# Shaping an antibody against an LXG domain-containing protein

The starting design is an antibody Fv that sits against a helical surface of its target, an LXG domain-containing protein from Bacillaceae. All structures and binding effects described here are computed, not measured.

Target sequence: MAQRLEQAEQQFLDNYKEFLQTIEEGIGSVAFFYREGFEENGDRLFTQMMEGFDSISTDSMTMLYVFSQKKELDAEMKAFYEKVEEAKRVQELPSIEEKMQRLTSEFMPAFQRWKILVDNVTD

Starting design: VH: QVQLVQSGAEVKKPGASVKVSCKAFGYTFTKTYMHWVRQAPGQGLEWVGWINPNSGDTRYAQKFQGRVTMTRDTSISTAYMELSRLRSDDTAVYYCARNNDGHRHMIGSWGQGTMVTVSS VL: DIQMTQSPSSVSASVGDRVTIACQASQYIMIFVNWYQQRPGKAPQLLIYAAWRLASGVPSRFSGSGSGTDFTLTINSLQPEDFATYYCQQLLNDPATFGGGTKLEIK

Predicted starting complex, target first:
């Protein structure tokens, strides 16, 4: 049975879902930049997207309440945020091909899994 | 192809009311919120409020509470903003502006603006 | 209410220059800042949403960055048509609030 969220927590969850939708759109733009050889543009956008996760304050009581009430969801959140930290270091990779692999083979699958879990958090 | 077309300029005396209209084209009117934003001559942008055209629910900035009423007519895809007990510092261009579909945090389309002049 | 403090209030620059405009929110707003360009006598036009996403049709010389409370708009090769006033805006919480504006003047 789904836990009912208070209004503030529901508003946070709705905002977080839109943030993830924005990240999903950004992934397509990063992939385009790397495919077209615009390495600096891809790196800049990918880094900015990952820094966006810092602005959500992972230690906030609201985020902890929404996502850490279930052990499974908490563990999935932490695993995903490790991938975010790895992606912040994309500029350290030696080639655009390796950066594209990081995006498509590592970050995208982790992000898609996390987004599905978040989208299934009920009101 | 989204377009918001506003009613024409108004000249009013202090104490009067004004009602500005905003007709929507090129999208499903009831699926996105309509915001109203004003700009006094030479000044910045000031949010007045929003209406949800589907439900009719509204939210107003505190300084306009009690003087502004936002309504809509879904049969003609038109939003309205009425401001009562006008005073000279209500002289401004009033814009309607809508959220983009699927983006609650993005206002992507603006009307051309309606000049409301309040003078004695 | 969330205050948006925009700086500078005006800037004078030459064609080809790089211009950066700053905006600071009084509270965390995640990435939910929009940037608008307003030419004299015209309605505002969306340039950037979600801090760094270009709106459709906006030239790539415009970029946005930041998250949390500190945001910037950058124009990387100023063109004559960029002479306008620029506004940041938060839309995480009601009331939506705008920065005070930055008037960009071409030398």
């Amino acid at each position: 049975m789904a836990q009912r969220l208070e209004q503030a927590e529901q508003q946070f969850l709705d905002n977080y879902k839109e943030f993830l939708q924005t990240i999903e759109e950004g992934i397509g733009s990063v992939a385009f930049f790397y495919r077209e050889g615009f390495e600096e543009n891809g790196d800049r956008l990918f880094t900015q997207m990952m820094e966006g996760f810092d602005s959500i304050s992972t230690d906030s009581m609201t985020m902890l309440y929404v996502f850490s009430q279930k052990k499974e969801l908490d563990a999935e959140m932490k695993a995903f945020y490790e991938k975010v930290e790895e992606a912040k270091r994309v500029q350290e990779l030696p080639s655009i091909e390796e950066k594209m692999q990081r995006l498509t083979s590592e970050f995208m699958p982790a992000f898609q899994r996390w987004k599905i879990l978040v989208d299934n958090v009920t009101d | 192809q989204v377009q918001l077309v506003q009613s024409g300029a108004e000249v009013k005396k202090p104490g009067a009311s004004v009602k500005v209209s905003c007709k929507a084209f090129g999208y499903t009117f009831t699926k996105t919120y309509m915001h109203w934003v004003r700009q006094a001559p030479g000044q910045g942008l000031e949010w007045v409020g929003w209406i949800n055209p589907n439900s009719g629910d509204t939210r107003y900035a505190q300084k306009f509470q009690g003087r502004v009423t936002m309504t809509r007519d879904t049969s003609i895809s038109t939003a309205y903003m009425e401001l009562s007990r006008l005073r000279s510092d209500d002289t401004a261009v009033y814009y309607c502006a809508r959220n983009n579909d699927g983006h609650r945090h993005m206002i992507g389309s603006w009307g051309q603006g309606t000049m409301v002049t309040v003078s004695s | 209410d969330i205050q948006m403090t925009q700086s500078p209030s005006s800037v004078s620059a030459s064609v080809g220059d790089r211009v950066t405009i700053a905006c600071q929110a009084s509270q965390y707003i995640m990435i939910f800042v929009n940037w608008y360009q307003q030419r004299p006598g015209k309605a505002p036009q969306l340039l950037i949403y979600a801090a760094w996403r270009l709106a459709s049709g906006v030239p790539s010389r415009f970029s946005g960055s930041g998250s949390g409370t500190d945001f910037t708009l950058t124009i990387n090769s100023l063109q004559p048509e960029d002479f306008a006033t620029y506004y940041c805006q938060q839309l995480l919480n009601d009331p939506a609030t705008f920065g005070g504006g930055t008037k960009l003047e071409i030398k």

Residues are numbered sequentially along each chain, not by an antibody scheme. Heavy-chain CDR-H3 hydrogen-bonds to target Asn15 and Glu18. Light-chain CDR-L1 lies over the area around target Phe19, CDR-L2 reaches target Thr22, Leu45 and their neighbours, and CDR-L3 touches target Asn15.

## 1. What does light-chain p.Trp52Leu do in CDR-L2?

This design is expected to be a weaker binder than the start, which remains the working design. The tryptophan rests against target Thr22, Ile23, Leu45, Gln48 and Met49. Leucine may be too small to span this largely nonpolar patch, though it yields no reliable pose to inspect.

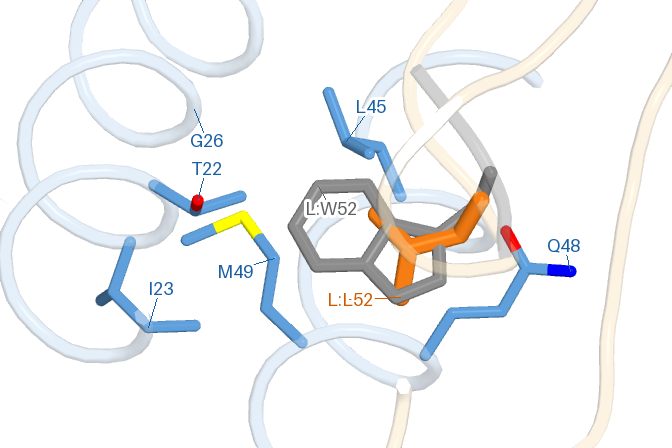
Light-chain p.Trp52Leu, with the old side chain gray, the new one orange and target residues, including Ile23, Leu45 and Met49, blue. The close-ups each come from a single predicted structure, whose polar contacts are dashed; the text counts only contacts that most of the models share.

## 2. How does heavy-chain p.His103Arg fare in CDR-H3?

A stronger binder is expected, and this becomes the working design. Histidine only grazes target Glu18 and Glu25. The longer, positively charged arginine forms salt bridges with both, hydrogen-bonds to target Thr22 and lies against Gln21. These gains appear to outweigh a lost hydrogen bond between heavy-chain His105 and target Glu18.

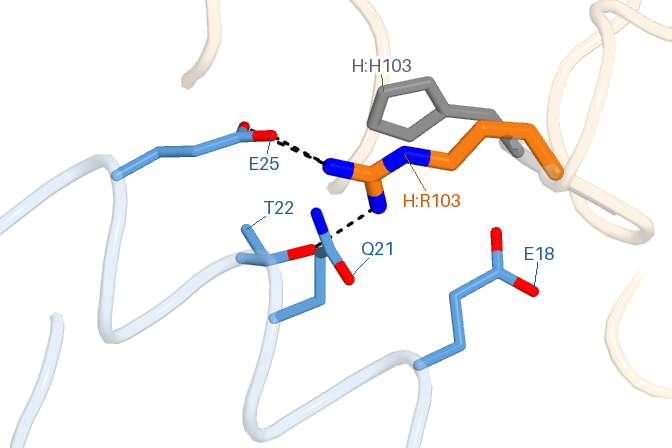
Heavy-chain p.His103Arg beside target Glu18, Gln21, Thr22 and Glu25.

## 3. What about heavy-chain p.His105Thr in the same loop?

It is expected to bind about equally well, so histidine stays. Threonine gives up histidine's hydrogen bond to target Asn15 but adds one to Glu18, while keeping the backbone bond and packing there. The exchange of polar contacts seems roughly even.

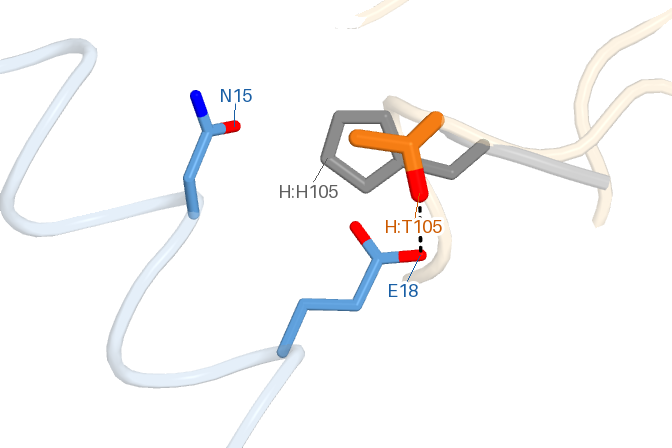
Heavy-chain p.His105Thr with target Asn15 and Glu18.

## 4. What follows from light-chain p.Leu92Phe in CDR-L3?

The result is expected to be a stronger binder, and the substitution is carried forward. Leucine in the working design only brushes target Gln11 and Asn15, whereas phenylalanine settles against Asn15 and gains a backbone hydrogen bond to Gln11.

Elsewhere, light-chain Met30 meets target Tyr16 and light-chain Ser67 bonds to the backbone of target Glu51, while light-chain Arg53 loses its bond to target Ser29. The larger ring may seat the light chain more snugly.

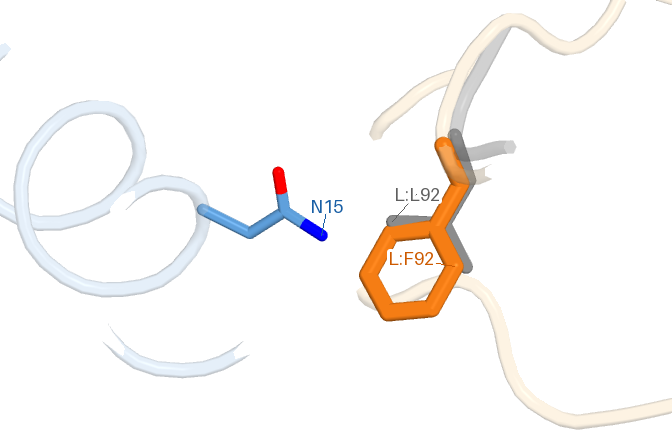
Light-chain p.Leu92Phe next to target Asn15.

## 5. What happens with heavy-chain p.Arg103Thr?

A much weaker binder is expected, and arginine is retained. No dependable pose emerges, but short, neutral threonine presumably cannot replace the salt bridges to target Glu18 and Glu25.

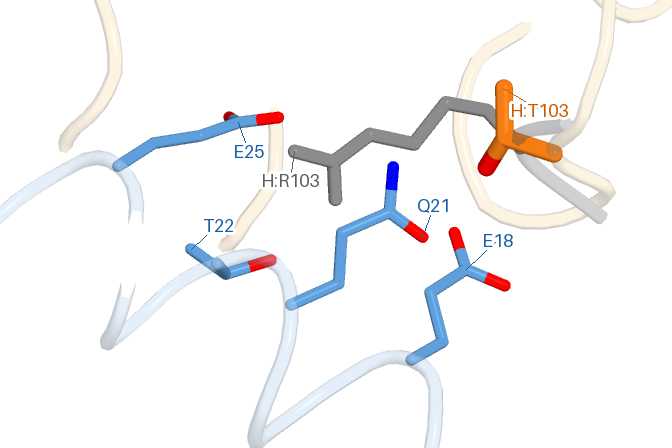
Heavy-chain p.Arg103Thr laid onto the earlier design's pose, near target Glu18, Thr22 and Glu25.

## 6. And with heavy-chain p.Arg103Glu?

This design is also expected to be a much weaker binder than the working design, and it is dropped. Its pose is uncertain, but a negative charge would probably repel the two target glutamates that arginine bridges. Taken together, the variants suggest that this site needs both reach and positive charge.

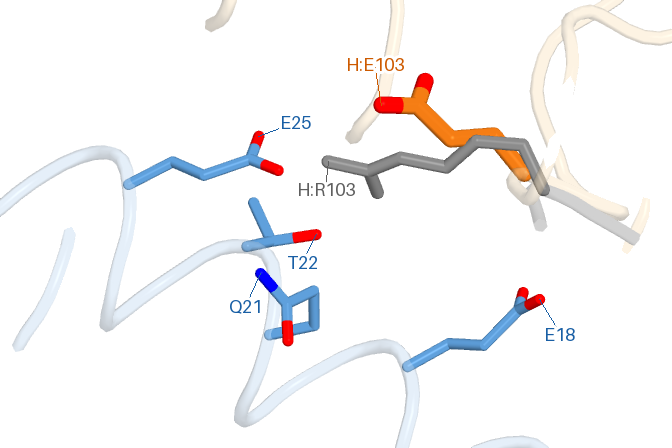
Heavy-chain p.Arg103Glu with target Glu18, Gln21, Thr22 and Glu25.

## 7. How does heavy-chain p.His105Arg compare?

Expected binding is essentially unchanged, and the working design stands. Arginine keeps the hydrogen bond to target Asn15 and the packing against Glu18, where a salt bridge replaces the backbone bond. Light-chain Trp52 and Arg53 also regain contacts with target Ile23 and Ser29, respectively. Extra contacts evidently need not add up to a predicted gain.

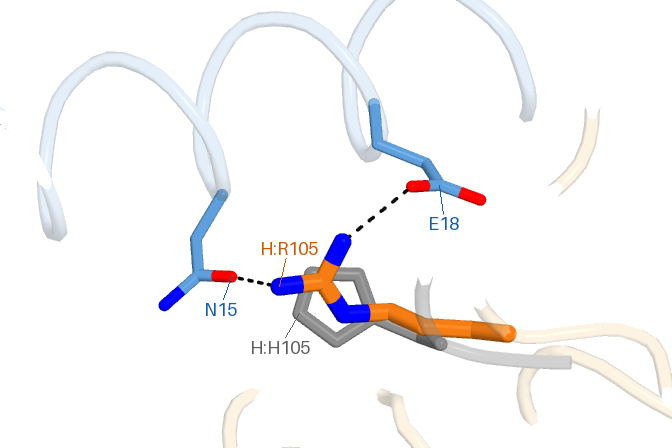
Heavy-chain p.His105Arg beside target Asn15 and Glu18.

## 8. What does light-chain p.Trp52Leu do in the current working design?

Here it is expected to give a much weaker binder, so tryptophan stays. The indole ring now covers target Thr22, Gly26, Leu45, Gln48 and Met49, while the leucine variant again cannot be placed with confidence. Hydrophobic character alone seems insufficient.

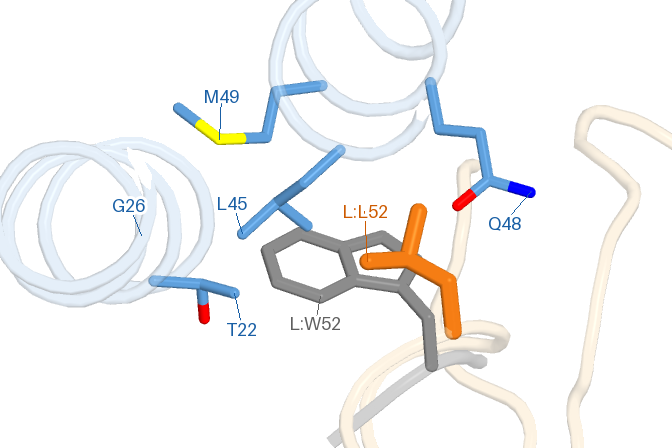
Light-chain p.Trp52Leu among target Thr22, Gly26, Leu45, Gln48 and Met49.

## 9. Where does heavy-chain p.His105Tyr lead?

The design is expected to be a much weaker binder and is set aside. Tyrosine still hydrogen-bonds to target Asn15 and touches Glu18, but heavy-chain residues 104 and 105 both lose their backbone bonds to that glutamate.

Threonine preserves both bonds, and arginine preserves one while adding a salt bridge. The bulky, rigid tyrosine ring may therefore disturb the loop in a way those side chains do not.

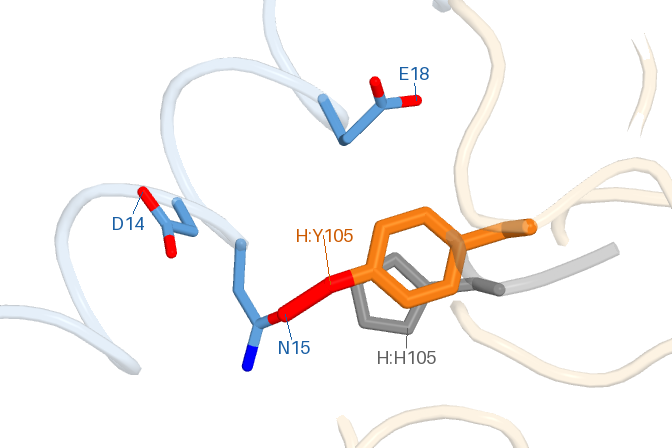
Heavy-chain p.His105Tyr near target Asp14, Asn15 and Glu18.

## 10. What comes of light-chain p.Trp52Thr?

A much weaker binder is expected, leaving the working design as it is. There is no trustworthy pose, but small, polar threonine is unlikely to reproduce tryptophan's broad contact with target Leu45, Met49 and the surrounding surface.

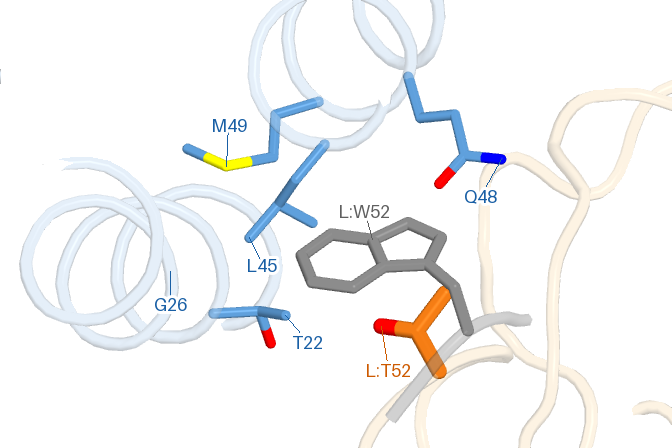
Light-chain p.Trp52Thr with target Thr22, Gly26, Leu45, Gln48 and Met49.

## 11. How does light-chain p.Arg53Met play out in CDR-L2?

It is expected to make a much stronger binder, which becomes the working design. Arginine touches target Thr22 and forms a salt bridge with Glu25. Methionine gives up that bridge and lies along target Thr22, Glu25 and Gly26.

New hydrogen bonds join light-chain Tyr49 to target Glu25 and light-chain Tyr28 to the backbone of target Ser55. Light-chain Trp52 trades target Thr22 and Gly26 for Ile23, and light-chain Met30 leaves target Tyr16. A flexible, nonpolar side chain may better suit the helix surface exposed at glycine, especially as heavy-chain Arg103 already pairs with target Glu25.

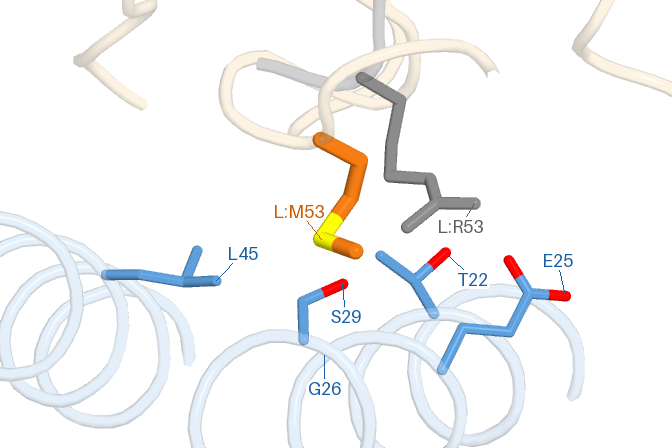
Light-chain p.Arg53Met beside target Thr22, Glu25, Gly26, Ser29 and Leu45.

## 12. What is the outcome of light-chain p.Ala96Pro in CDR-L3?

A comparable binder is expected, and alanine is kept. Neither residue makes lasting contact with the target, which probably explains the indifference.

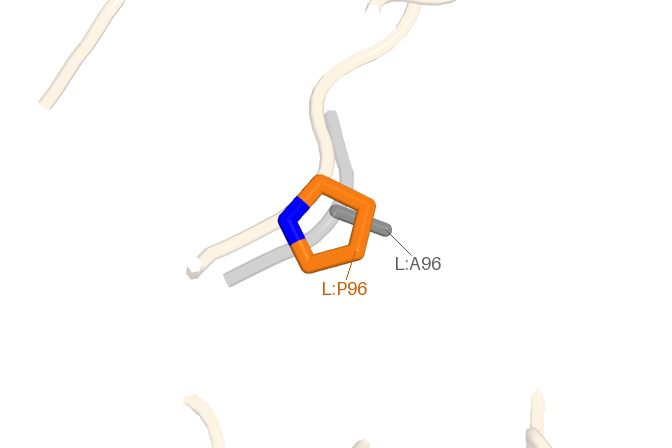
Light-chain p.Ala96Pro, with no target residue close enough to be drawn.

## 13. How does the design respond to light-chain p.Trp52Ala?

It is expected to become a much weaker binder, so the substitution is discarded. Tryptophan presses against target Ile23, Leu45, Gln48 and Met49, but alanine scarcely reaches Leu45 and Gln48. The pose shifts, and heavy-chain Arg103 loses its salt bridge to target Glu18 and its contacts with Thr22. This suggests that the large ring helps position both chains.

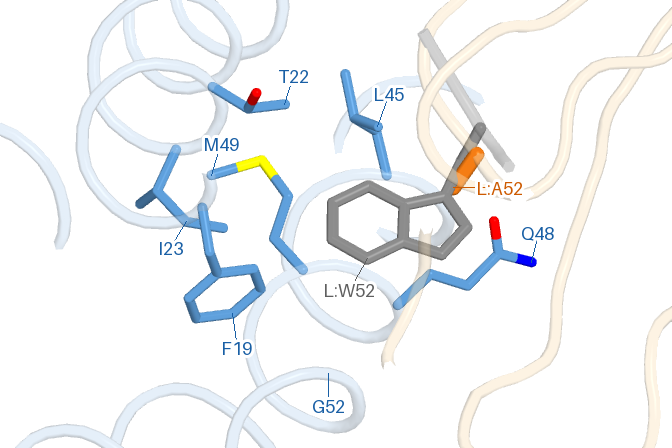
Light-chain p.Trp52Ala amid target residues including Ile23, Leu45, Gln48 and Met49.

## 14. What does light-chain p.Phe32Ile do in CDR-L1?

This design is expected to be a weaker binder, and phenylalanine remains. Its ring lies against target Glu18 and Phe19, whereas isoleucine meets Asn15 instead. Heavy-chain His105 loses its hydrogen bond to target Asn15, although heavy-chain Arg103 gains packing against target Glu25. A flat aromatic face probably fits here better than a branched side chain.

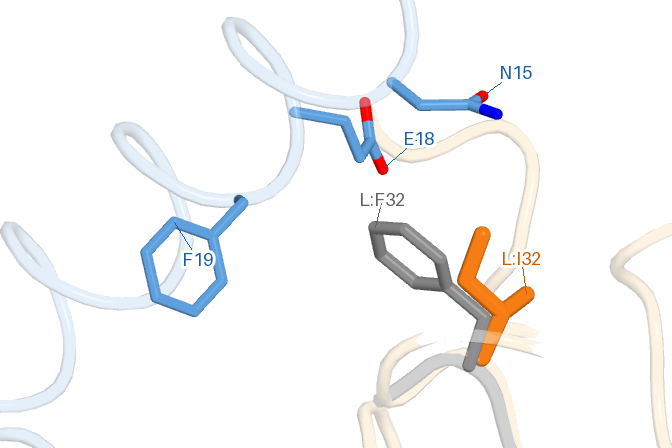
Light-chain p.Phe32Ile with target Asn15, Glu18 and Phe19.

## Which design comes out best?

The best design combines heavy-chain p.His103Arg with light-chain p.Leu92Phe and p.Arg53Met. It is expected to be a much stronger binder than the start, and its interface is predicted with confidence.

Final design: VH: QVQLVQSGAEVKKPGASVKVSCKAFGYTFTKTYMHWVRQAPGQGLEWVGWINPNSGDTRYAQKFQGRVTMTRDTSISTAYMELSRLRSDDTAVYYCARNNDGRRHMIGSWGQGTMVTVSS VL: DIQMTQSPSSVSASVGDRVTIACQASQYIMIFVNWYQQRPGKAPQLLIYAAWMLASGVPSRFSGSGSGTDFTLTINSLQPEDFATYYCQQLFNDPATFGGGTKLEIK

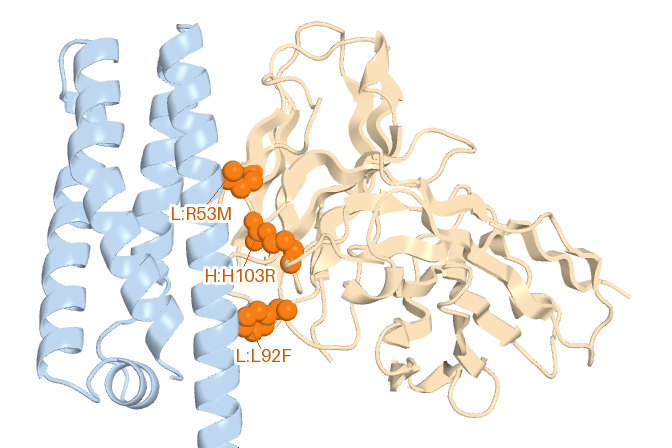
The whole final complex, with the target pale blue, the binder pale orange and side chains that differ from the start as orange spheres.

## What does this target want from a binder?

The predictions favor two anchors: a long, positive arginine at heavy-chain 103 bridging target Glu18 and Glu25, and a broad tryptophan at light-chain 52 covering target Ile23, Leu45, Gln48 and Met49. Around them, they favor nonpolar methionine at light-chain 53 and aromatic phenylalanines at light-chain 32 and 92. Heavy-chain 105 accepts histidine, threonine or arginine, each making a polar contact with target Glu18.

They argue against shrinking light-chain Trp52, placing a short or acidic residue at heavy-chain 103, putting tyrosine at heavy-chain 105, or exchanging light-chain Phe32 for isoleucine.